# Shaping a nanobody against a cupin domain

The starting design is a 114-residue nanobody (VHH) with no well-defined position on its target, an (S)-ureidoglycine aminohydrolase cupin domain-containing protein from Pseudomonadota. All structures and binding effects described here are computed, not measured.

Target sequence: MLPALLNQTAPELQPWGTPEDIGAETLEGPIAVAGLLVLGTPETAISAGYYSATRGRYRVVYPFHEHATVLEGRVTITATATGRSVTYGPGDSWVITRGEELIWSIETDIVRKFYFATTGDL

Starting nanobody: QVQLVESGGGLVQAEGSLRLSCLVSGDLFGLLAMGWYRQAPGKQREFVARINLVDRISYADSVRGRFTISKDNSKKTLYLQMGSLQPEDTAVYYCRLFAFGVYWGQGTQVTVSS

Residues are numbered sequentially along each chain, not by an antibody scheme. Each candidate changes the template, the best nanobody so far, and is compared with it.

## 1. N52D

N52, in CDR2, has no assignable partner in the starting design. Replacing its amide with a carboxylate brings a predicted loss. This candidate also lacks a reliable pose, so contacts cannot explain the difference.

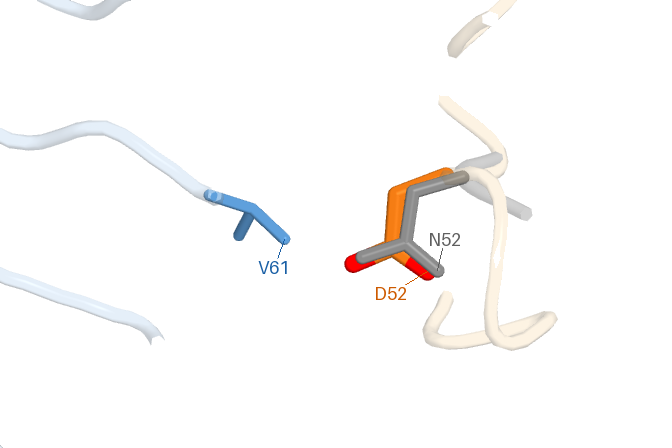
N52D near target V61, with the old binder laid onto the new pose (old side chain gray, new one orange, target residues blue). Throughout, dashed lines are the polar contacts of just the one model drawn; a bond that most other predictions lack is treated as absent in the text.

## 2. L28F/S58D

Neither L28 in CDR1 nor S58 in CDR2 has a known contact. With both changed, predicted affinity rises, and this candidate becomes the template. The nanobody now has a defined pose: F28 rests against target loop residues P42 and E43, while D58 grazes target E20. An aromatic ring suits a proline surface, but either change could be responsible.

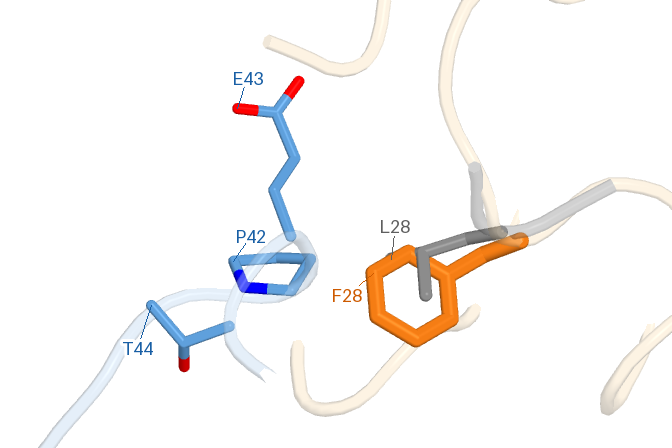
L28F beside target P42, E43 and T44.

## 3. F28S

Serine replaces the ring that lies on target P42 and E43. Predicted affinity is essentially unchanged, and the template keeps F28. S28 hydrogen-bonds to the backbone of target P42, which may offset the lost packing. The ring is evidently not essential here.

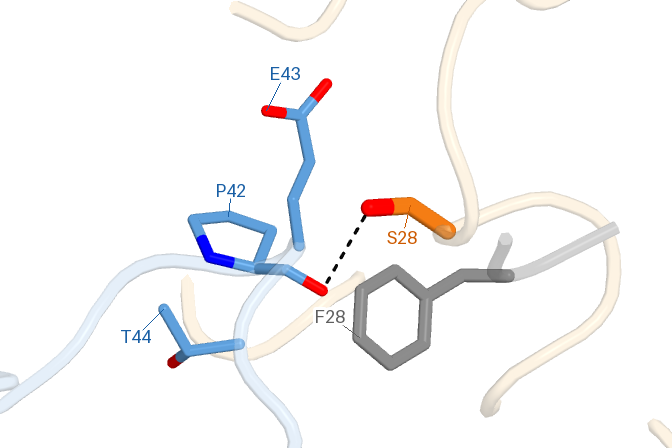
F28S with target P42, E43 and T44.

## 4. A33L/A99I

A33 in CDR1 sits against target I22, and A99 in CDR3 just reaches target P42. With both enlarged, the modelled interface deteriorates. No dependable pose remains. Crowding is plausible, although it cannot be pinned on either site.

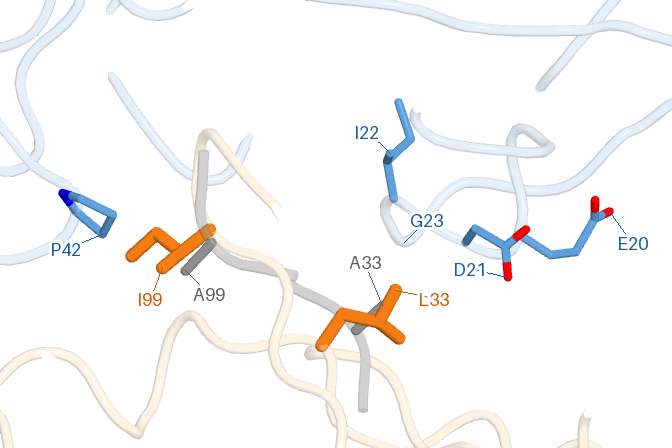
A33L/A99I with target E20, D21, I22, G23 and P42.

## 5. L32P/R50S

L32 in CDR1 contacts target P63. R50 in CDR2 lies along E20 and forms a salt bridge with D21, both in a target helix. The candidate is expected to be a weaker binder, and its placement becomes uncertain. Serine cannot supply the charge pairing, and proline may distort CDR1; either could matter.

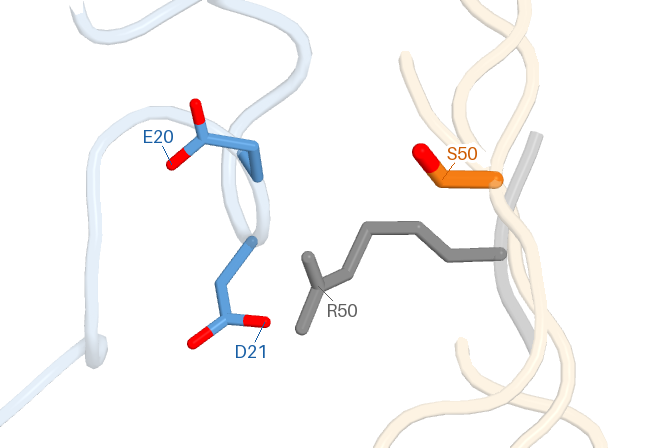
R50S near target E20 and D21.

## 6. Y103Q

Y103 in CDR3 packs against target P42. Glutamine in its place gives a large predicted loss, with no settled pose. A flexible, polar side chain probably cannot replace the flat face that tyrosine offers the proline.

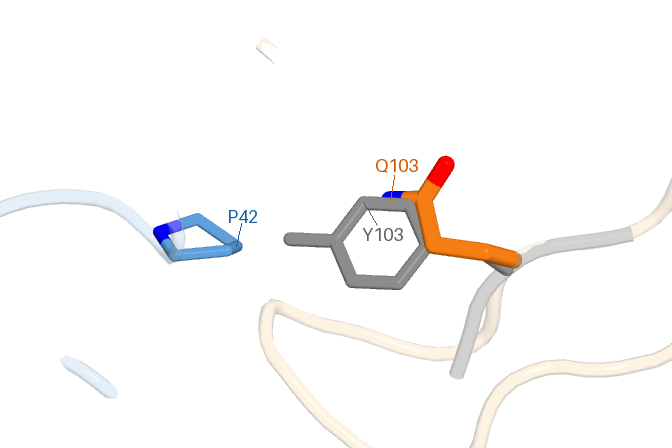
Y103Q near target P42, with the variant laid onto the earlier design's pose.

## 7. L53H

L53 in CDR2 makes only glancing contact with V61, on a target strand. With histidine, predicted affinity rises sharply, and the change enters the template. H53 hydrogen-bonds to the backbone of target V61 and packs against target P63. Its ring is both polar and flat, which likely lets it satisfy a backbone group while covering the nearby proline.

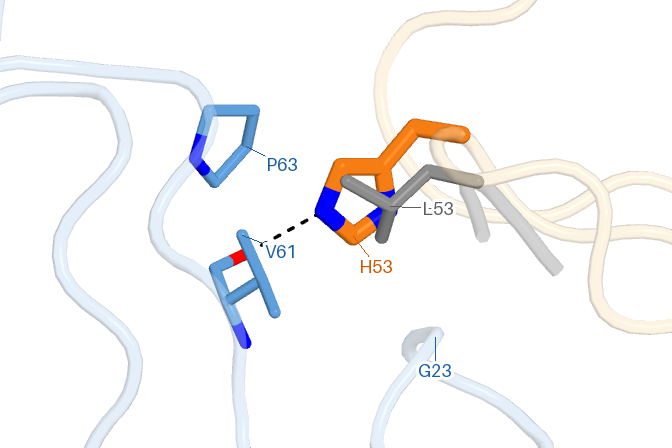
L53H with target G23, V61 and P63.

## 8. G101R

G101 in CDR3 brushes target W16. Arginine here is expected to make a much weaker binder, and the pose becomes unreliable. The long, charged side chain may not fit, or the loop may need glycine's backbone freedom.

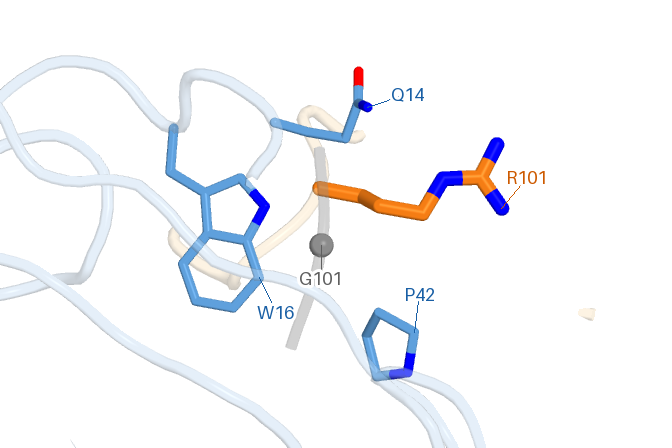
G101R near target Q14, W16 and P42.

## 9. R96F/F100L

Both changes fall in CDR3. R96 hydrogen-bonds to the backbone of target W16 and D21 and packs on D21, while F100 lies against target L37 and F64. The modelled interface deteriorates greatly. F96 finds no steady partner, and L100 keeps L37 but loses F64. Polar anchoring and aromatic packing disappear together, so their costs cannot be separated.

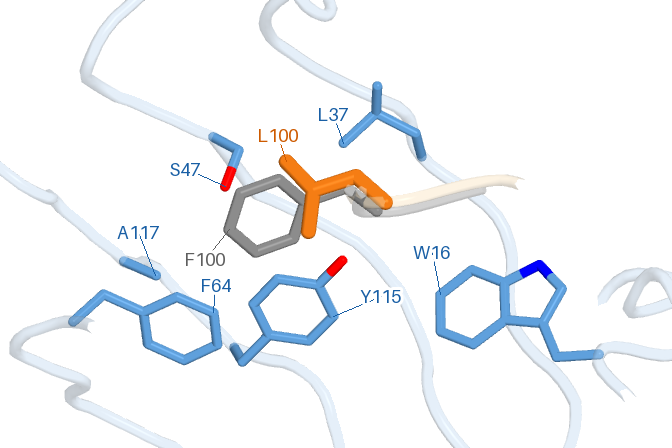
F100L among target W16, L37, S47, F64, Y115 and A117.

## 10. R50H

Histidine replaces the arginine that rests on target E20 and pairs with target D21. A large predicted loss follows, and the nanobody no longer has a clear position. Histidine is shorter and mostly uncharged, so it probably fails, as serine would, to sustain the salt bridge.

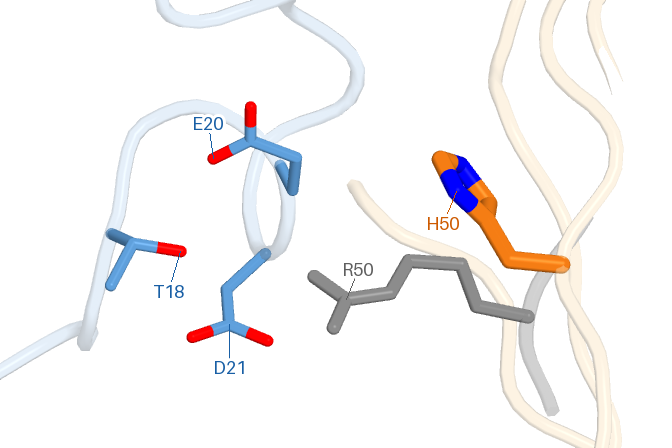
R50H near target T18, E20 and D21.

## 11. F98I

F98 in CDR3 spans target W16 and I22. With isoleucine, predicted affinity falls steeply. I98 touches target D21 and I22 but no longer W16. Binder R96 trades its backbone hydrogen bond with D21 for a salt bridge, and binder R50 gains a hydrogen bond to the backbone of target E20. These polar contacts apparently cannot make up for a ring against the tryptophan.

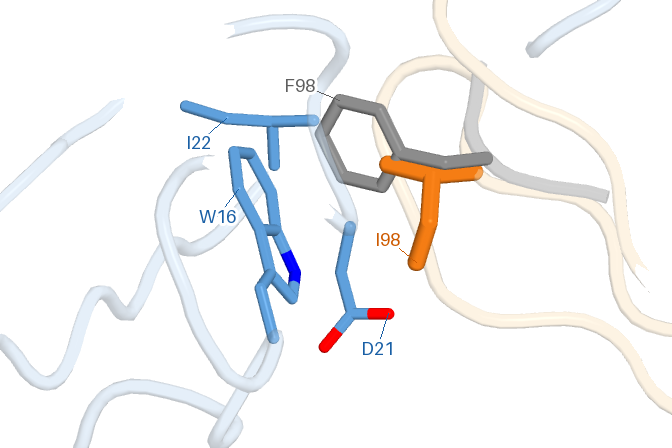
F98I with target W16, D21 and I22.

## 12. H53L/F98L

H53 engages target V61 and P63, and F98 covers target W16 and I22. With leucine at both sites, the candidate is expected to be a far weaker binder, and it has no trustworthy pose. Undoing the favorable change of candidate 7 could suffice to explain this, so the cost of F98L itself is unknown.

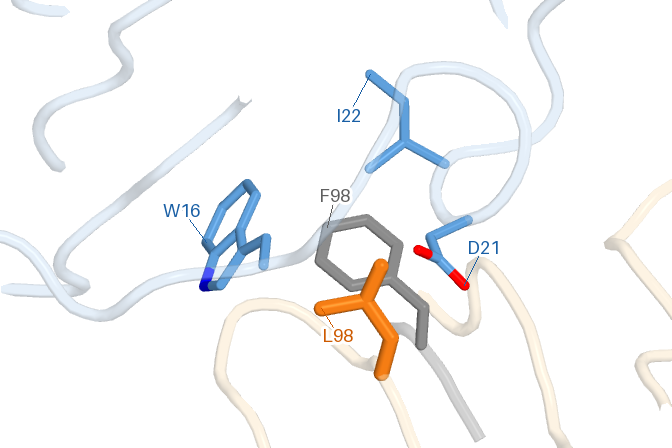
F98L near target W16, D21 and I22.

## 13. N52H

In the present template, N52 nestles against target G23 and hydrogen-bonds to its backbone. Histidine causes the modelled interface to deteriorate severely, leaving the pose unresolved. The site may need a small, neutral amide: histidine is bulkier, and aspartate, tried on the starting design, lacks a side-chain hydrogen-bond donor.

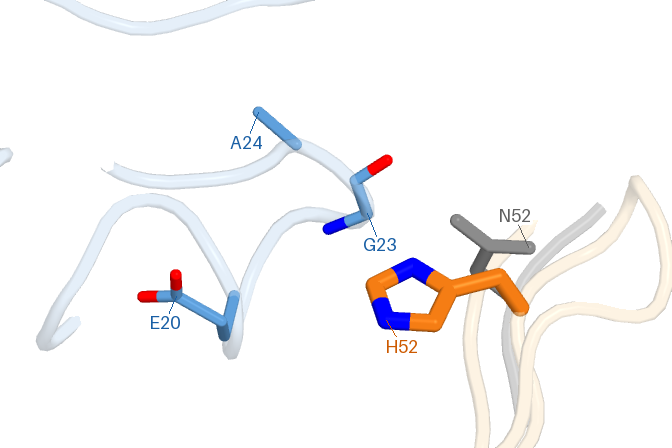
N52H near target E20, G23 and A24, with the variant laid onto the earlier design's pose.

## 14. F100P/G101S

F100 packs on target L37 and F64, and G101 lightly touches target W16. Changing both yields a predicted loss. P100 retains F64 but gives up L37, while S101 still only skims W16. In CDR1, binder F29 gains target T119 and binder F28 loses target E43. Reduced hydrophobic coverage or a stiffer CDR3 could be the cause.

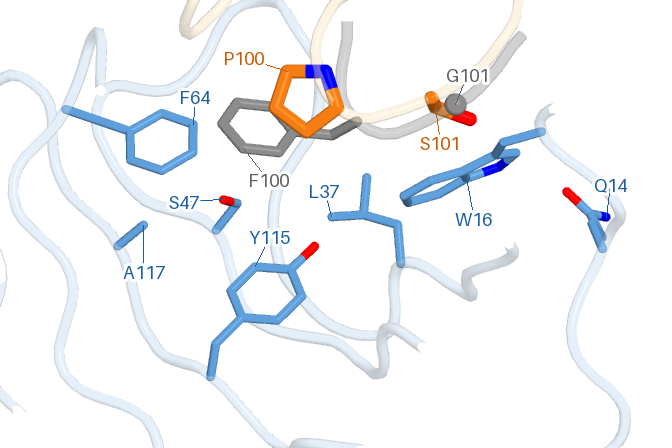
F100P/G101S with target Q14, W16, L37, S47, F64, Y115 and A117.

## 15. R50H/Y103F

R50 contacts target E20 and D21, and Y103 lies on target P42. Predicted affinity drops markedly, and no firm pose emerges. R50H alone already gives a large predicted loss, so this candidate says little about the tyrosine's hydroxyl group.

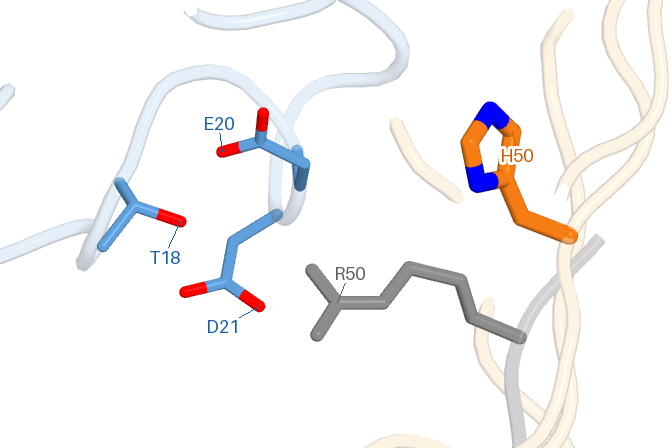
R50H beside target T18, E20 and D21.

## 16. L32M/M34I

In CDR1, L32 packs against target P63 and F64, whereas M34 has no lasting target contact. The modelled interface improves, and both changes are kept. M32 holds the same partners, and I34 remains out of contact. Binder F28 releases target E43, but binder F29 gains a backbone-to-backbone hydrogen bond with target P42 and packs on target T44 and A45. The pair may reseat CDR1 against this loop, although neither change is tested alone.

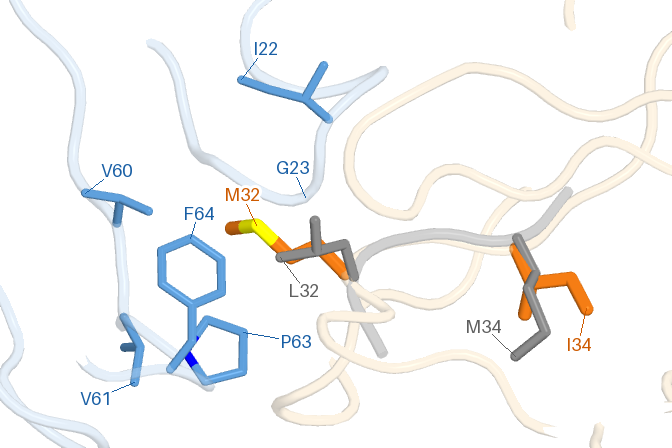
L32M/M34I with target I22, G23, V60, V61, P63 and F64.

## The resulting design

Candidate 16 is the best overall, carrying L28F/L32M/M34I/L53H/S58D. It has a well-defined modelled interface and is expected to be a much stronger binder than the starting design.

Final nanobody: QVQLVESGGGLVQAEGSLRLSCLVSGDFFGLMAIGWYRQAPGKQREFVARINHVDRIDYADSVRGRFTISKDNSKKTLYLQMGSLQPEDTAVYYCRLFAFGVYWGQGTQVTVSS

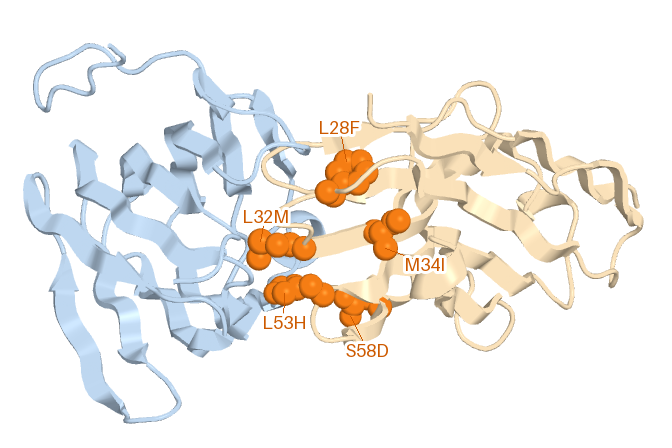
The final complex, with the target pale blue, the binder pale orange and side chains that differ from the start as orange spheres.

## What this target wants

The predictions favor long, positively charged side chains facing the target's acidic residues. Binder R50 pairs with target D21, and binder R96 reaches the backbone of target W16 and D21. Binder Y37 also hydrogen-bonds to D21, and binder R56 pairs with target E25, though neither is varied.

Exposed target backbone appears to call for precisely sized polar groups: asparagine at binder position 52 for G23, and histidine at 53 for V61. The latter is the clearest predicted gain from a single change.

Aromatic rings are favored on the nonpolar surfaces: binder F98 on target W16 and I22, and binder Y103 on target P42. Binder F100, finally seated on target F64, Y115 and A117, probably belongs with them, though it is only changed in pairs. In CDR1, M32 covers target P63 and F64, F29 follows the target loop from P42 to A45, and position 28 accepts either phenylalanine or serine.

The predictions argue against replacing binder R50 with a shorter, neutral residue, putting aspartate or histidine at 52, removing the rings at 98 or 103, placing arginine at 101, or enlarging 33 and 99 together.